User: Which surface of the HD/PDEase domain-containing protein from Bacillota does this 83-residue minibinder cover?

Target: MDDKVDLIIKNNIFKYNLRKIEDLEKNRKYCKHDMQHFLDVARIMYIISLENDFNIPKYIIYTTALLHDIGRGEQYENGTAHNIASVQIAKEILHQCEYGDKQIDEILEAIGNHRNDTESFEGLSNLLYKCDKLSRDCVHCEASEGCKWPLGKRNFKINY

Starting binder: NRDRIIAEAKALFKEIEKTDDLEEIKVLAIELLQILYRRDRNGSAAKREKAEEKFKRFLVVIADTDDPEDAVFIAERLVEKMQ

In silico complex, binder last:
């Protein structure tokens, strides 16, 4: 299980695209999309999955979180929507890391189609979207005064 | 001419920074995108076609986003592309 996640983070396509995001976001004053963010999302997803007995394998949760924003560099450079670019990039990474076709389809569906209107955490897509939002610390955010998000979307308490 | 275009783009970005209204941010970001398109479309037919495809892709991203920080950051990146 941990071996597949290790294959993801060592994969050359993953490392290339992560570095691209890091370089393009180096002067971003708002929430960045870096390895720590991806791991925070993964950990919150796993905690909630355990608390609710969703029975999603740990490595599927971590893989989904690590890959969900991997296409942001492509969006900034070329204008491909980041969820679409993330699906395209993640598909190649998942094939190289020898994930099964059913697992690949489930992960890519979650990355491409996560929704913001449901009240439920259930389902990989819902879990990903909600935990992505929960991962940010807005209490200590240096960009808080200039933040463009409405207050109801910000985290002024520790949620997980 | 180049300096004037850059100054116009920077002025638009300053207007983006002043508002929290996502739809106003989108309108201003699309204006920035149009400036870049007009610059990039000059030249051969191949360059014009490339510029048009890039314009269409960014237009969809800006118009469809519900993330105001992404809209602002994309606008900032568009200004940098002009420099």
């Amino acid at each position: 299980m941990d071996d597949k996640v290790d294959l993801i983070i060592k994969n050359n396509i993953f490392k290339y695209n992560l570095r691209k995001i890091e370089d393009l976001e180096k002067n971003r004053k708002y929430c960045k999309h870096d390895m720590q963010h991806f791991l925070d999302v993964a950990r919150i997803m796993y905690i909630i999955s355990l608390e609710n007995d969703f029975n999603i394998p740990k490595y599927i949760i971590y893989t989904t979180a690590l890959l969900h924003d991997i296409g942001r560099g492509e969006q900034y450079e070329n204008g491909t929507a980041h969820n679409i670019a993330s699906v395209q990039i993640a598909k190649e990474i998942l094939h190289q890391c020898e994930y099964g076709d059913k697992q690949i389809d489930e992960i890519l569906e979650a990355i491409g189609n996560h929704r913001n209107d449901t009240e439920s955490f259930e389902g990989l897509s819902n879990l990903l979207y909600k935990c992505d939002k929960l991962s940010r610390d807005c209490v200590h955010c240096e960009a808080s005064e200039g933040c463009k998000w409405p207050l109801g979307k910000r985290n002024f308490k520790i949620n997980y | 001419n180049r300096d004037r275009i850059i100054a116009e783009a920077k002025a638009l970005f300053k207007e983006i920074e002043k508002t929290d209204d996502l739809e106003e941010i989108k309108v201003l970001a699309i204006e920035l995108l149009q400036i870049l398109y007009r610059r990039d479309r000059n030249g051969s037919a191949a360059k014009r076609e490339k510029a048009e495809e890039k314009f269409k892709r960014f237009l969809v991203v800006i118009a469809d986003t519900d993330d105001p920080e992404d809209a602002v950051f994309i606008a900032e990146r568009l200004v940098e592309k002009m420099q």

Advisor: It covers three target stretches: E25 to Y30, R72 to A81, and the loop bearing K148 and W149. Binder helix 4 reaches all three, helix 3 lies against the second, and the loop after helix 1 meets target K148. Every structure and binding outcome here is computed, not measured.

User: Will the target be bound less tightly after changing R to A at position 57, D to V at 66 and D to M at 67?

Advisor: Yes, far less tightly, by prediction. Originally, binder R57 hydrogen-bonds to target N78's backbone, while D67 rests against target W149 and D66 grazes it. The variant has no reliable bound arrangement, so contacts cannot single out a cause.

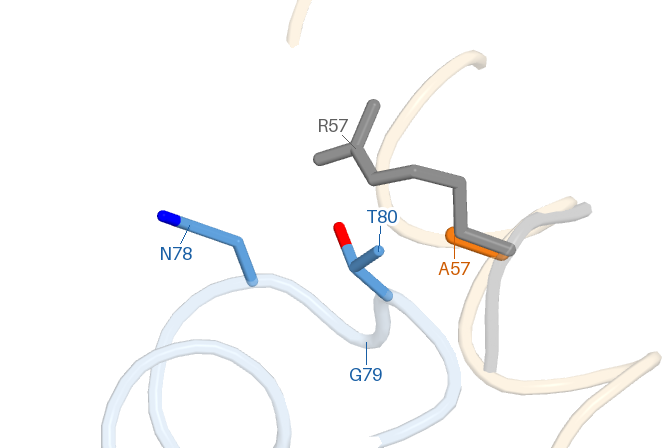
R to A at position 57, with the old side chain gray, the new orange, and target N78, G79 and T80 blue. The close-ups each come from a single predicted structure, whose polar contacts are dashed; the description keeps to bonds found in a majority of the models.

User: Is binding gained or reduced with P to I at position 68 and R to H at 77?

Advisor: Predicted binding is greatly reduced. Binder H77 gains a hydrogen bond to target Y76's backbone, but binder positions 67 and 68 both lose target W149, and other packing against target Y30 and Y76 disappears.

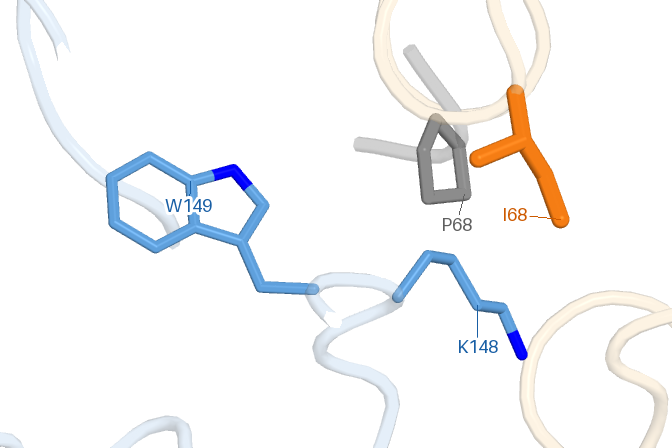
P to I at position 68, beside target K148 and W149.

User: Should I prioritize T to A at position 19, V to I at 61 and K to R at 81?

Advisor: No, predicted binding falls. Binder positions 19 and 81 keep their hydrogen bonds, and the larger I61 adds target G79 and T80, although binder F58 loses target E77. These contacts don't clearly explain the decline.

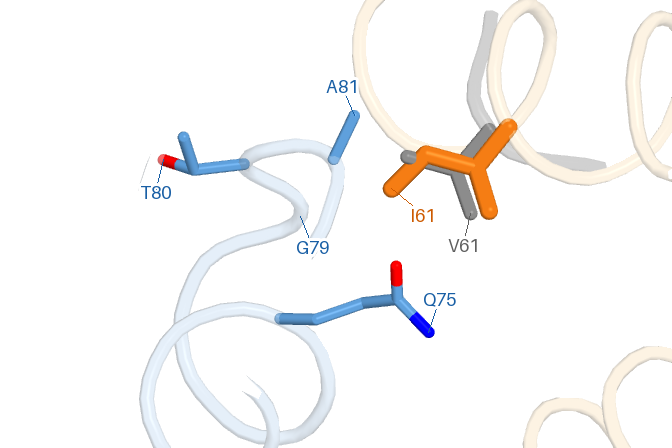
V to I at position 61, beside target Q75, G79, T80 and A81.

User: With D to N at position 20, does the variant hold on as well as before?

Advisor: Yes, about as well in the model. A hydrogen bond and packing replace the salt bridge to target K148, suggesting that a neutral polar partner suffices.

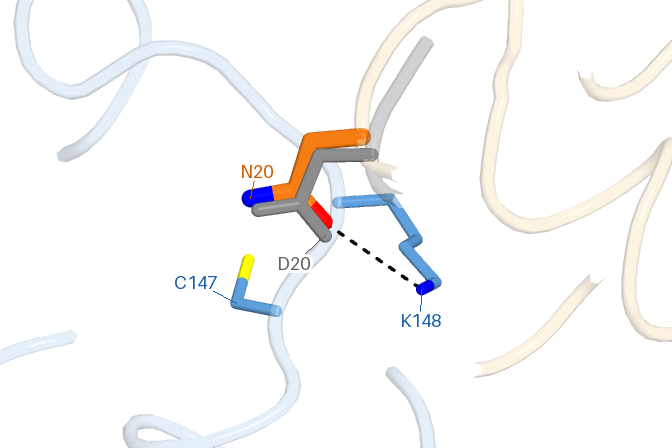
D to N at position 20, beside target C147 and K148.

User: Will the target be bound less tightly after D to N at position 66, F to V at 73 and I to L at 74?

Advisor: No, predicted binding is about equally tight. The smaller binder V73 loses target E25 and R28, while L74 picks up target Y76 and N66 forms a backbone hydrogen bond with target K148. Gains and losses may cancel.

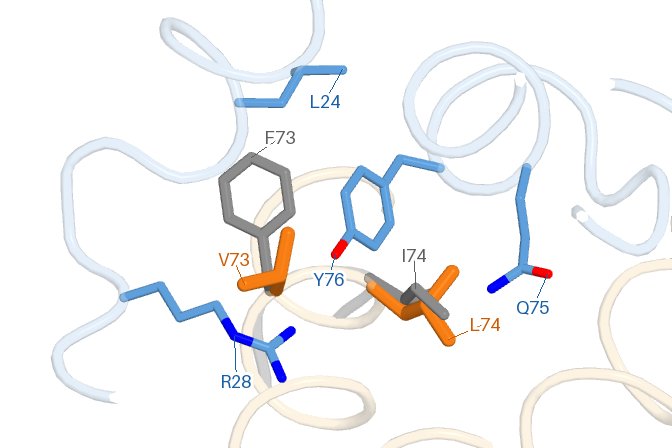
F to V at position 73 and I to L at 74, near target R28, Q75 and Y76, with the old binder overlaid on the new pose.

User: Is binding gained or reduced with E to N at position 69?

Advisor: Gained, by prediction, so this variant replaces the start as the incumbent, the design that further changes build on. Binder position 69 gives up its salt bridge to target R28 and its contacts with W149, but hydrogen-bonds to target K148's backbone and nestles against Y30 and C147. Binder D67 now hydrogen-bonds to target W149. The shorter, neutral amide seems to fit this loop better.

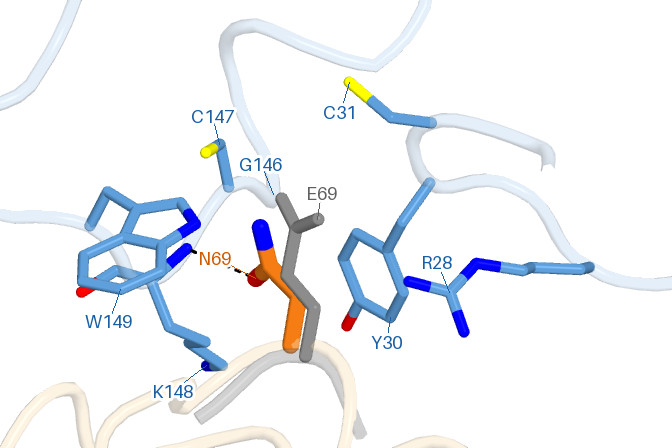
E to N at position 69, among target R28, Y30, C147, K148 and W149.

User: Should I prioritize I to E at position 25, P to E at 68 and F to L at 73?

Advisor: No, predicted binding falls sharply. Binder position 25 loses target K148, position 68 trades target W149 for Y30, and position 73 loses target E25. Salt bridges to target K148 and R28 also vanish, so the added acids bring no evident reward from this basic patch.

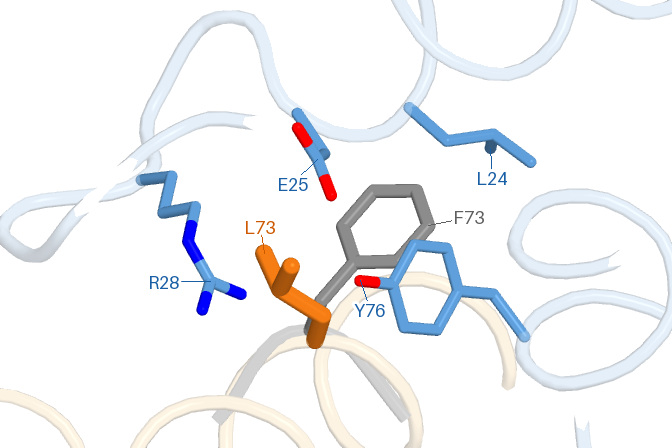
F to L at position 73, near target E25, R28 and Y76, with the old binder overlaid on the new pose.

User: Does the variant with K to A at position 18 hold on as well as the incumbent?

Advisor: Yes, it is expected to hold about as well. Either residue only brushes target K148, so there is little to lose.

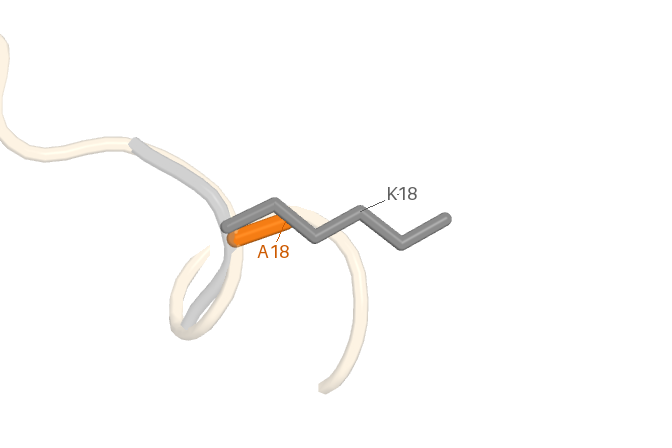
K to A at position 18, with no target residue close enough to draw.

User: Will the target be bound less tightly after R to S at position 57?

Advisor: No, about equally tightly in the model. Serine still touches target G79, and the lost hydrogen bond to target N78's backbone appears dispensable.

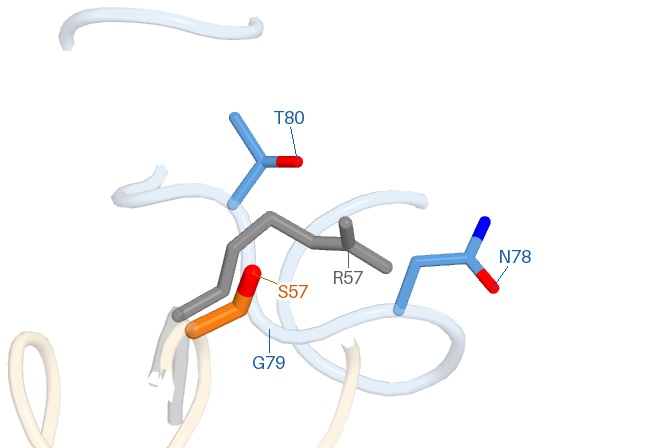
R to S at position 57, beside target N78, G79 and T80.

User: Is binding gained or reduced with T to E at position 19, K to Q at 54 and E to Q at 80?

Advisor: Neither; predicted binding is essentially unchanged. Binder position 19 bonds to target K148 through its backbone, which glutamate preserves. Position 54 stays marginal, and 80 still has no lasting contact.

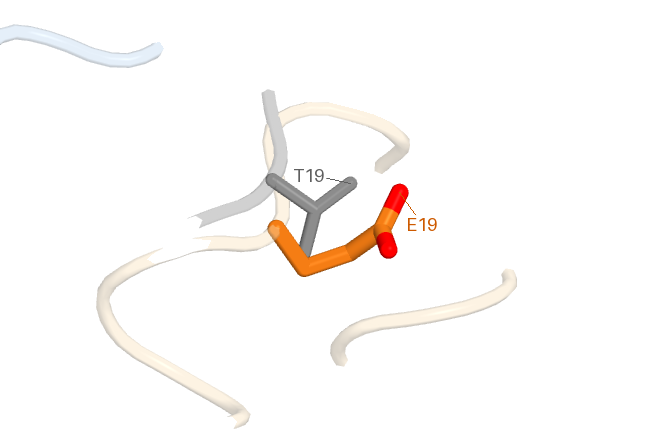
T to E at position 19, with no target residue close enough to draw.

User: Should I prioritize T to S at position 19, K to I at 54 and D to E at 70?

Advisor: Yes, predicted binding rises, and all three join the incumbent. The longer binder E70 keeps the salt bridges to target R28 and R72 and adds a hydrogen bond to Q75. Binder I54 settles against target N78, which lysine only skims, and S19 retains the backbone bond. No change can take sole credit.

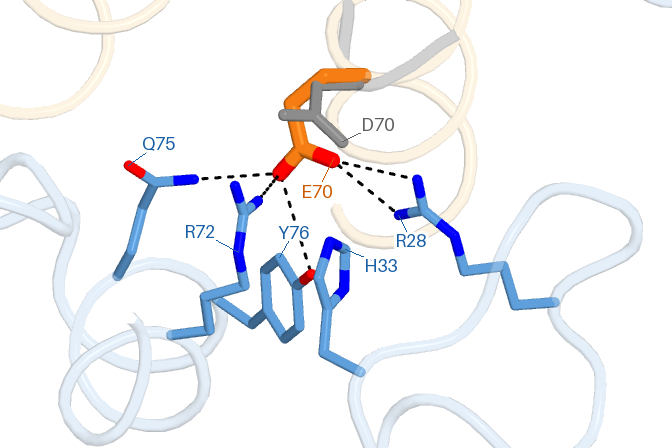
D to E at position 70, beside target R28, R72 and Q75.

User: With D to L at position 20 and D to K at 67, does the variant still hold on as well?

Advisor: No, it is predicted to hold less well. Binder L20 cannot keep the salt bridge to target K148. Binder K67 loses the hydrogen bond to target W149 and brings positive charge near target K133, probably causing repulsion.

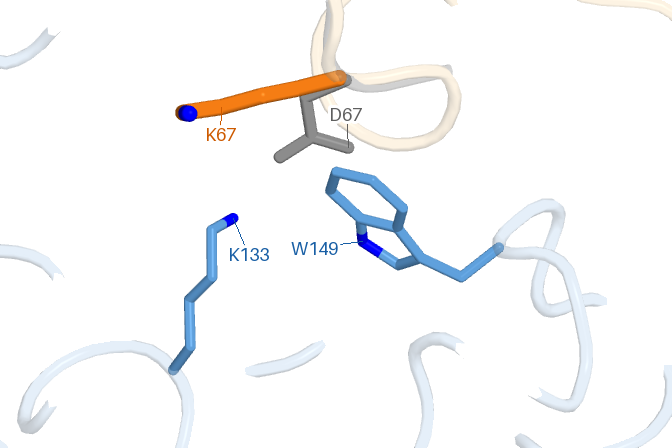
D to K at position 67, beside target K133 and W149.

User: Will the target be bound less tightly after F to Y at position 73 and K to L at 81?

Advisor: Yes, less tightly, by prediction. Binder Y73 keeps the ring's packing and adds a hydrogen bond to target L24's backbone, but L81 cannot replace lysine's bond to target E77's backbone. Some packing against target Y30 and W149 also goes. Either change could be responsible.

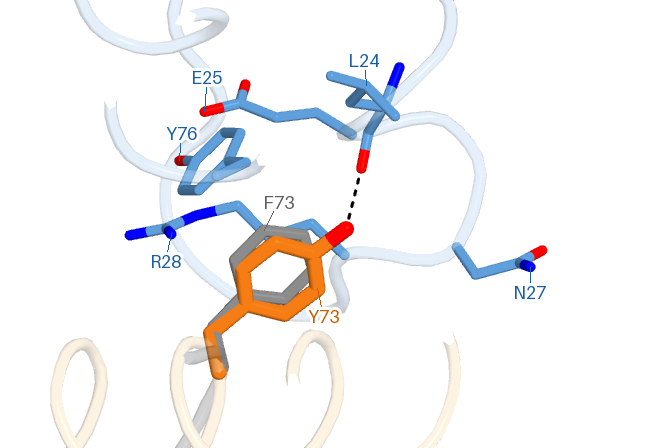
F to Y at position 73, beside target L24, E25, R28 and Y76.

User: Is binding gained or reduced with P to A at position 68 and E to Q at 76?

Advisor: Gained in the model, making this the incumbent. Binder Q76 hydrogen-bonds to the backbone of target N27, which glutamate scarcely reaches, perhaps because an amide can donate a hydrogen bond. Binder A68 releases target W149 as N69 picks it up. Binder I74 gains target Q75 and Y76, while E70 loses its bond to Q75.

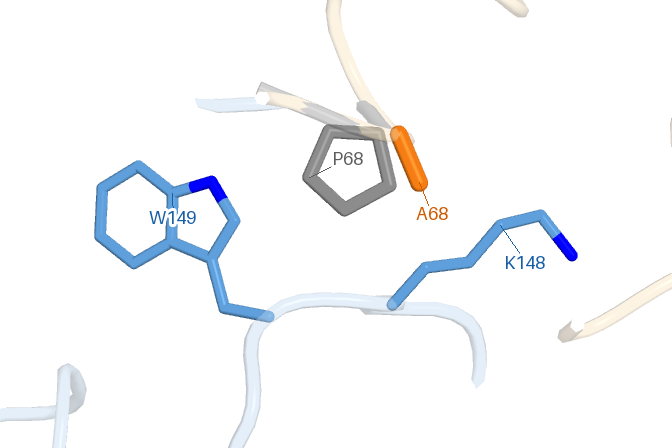
P to A at position 68, beside target K148 and W149.

User: Should I prioritize K to D at position 18?

Advisor: There is no particular reason to; predicted binding hardly moves, and the incumbent stays. Only a glancing contact with target K148 disappears.

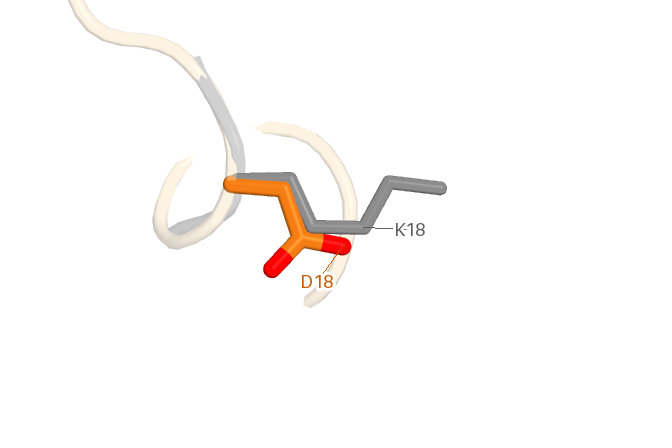
K to D at position 18, with no target residue close enough to draw.

User: Which design is best overall, and what does this target want?

Advisor: The incumbent, carrying S19, I54, A68, N69, E70 and Q76, has a confidently modelled interface and is predicted to bind far better than the start.

Final binder: NRDRIIAEAKALFKEIEKSDDLEEIKVLAIELLQILYRRDRNGSAAKREKAEEIFKRFLVVIADTDDANEAVFIAQRLVEKMQ

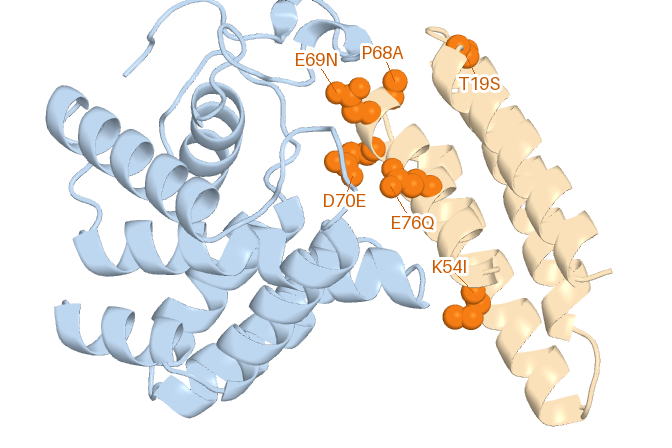
The final complex, with the target pale blue, the binder pale orange and side chains differing from the start as orange spheres.

The predictions favor surrounding the target's K148 and W149 loop with polar partners: asparagine at binder position 69, the only gain traced to a single change, aspartate at 67, and aspartate or asparagine at 20. Binder E17 and E70 pair with target bases, while F58, V61, V72, F73 and I74 supply hydrophobic packing. Isoleucine at 54, alanine at 68, glutamate at 70 and glutamine at 76 are favored within combinations. Binder positions 18, 19 and 57 tolerate some variety.

The predictions discourage isoleucine or glutamate at binder position 68, lysine or methionine at 67, an acid at 25, and leucine at 20 or 81, though each warning comes from a variant with several changes.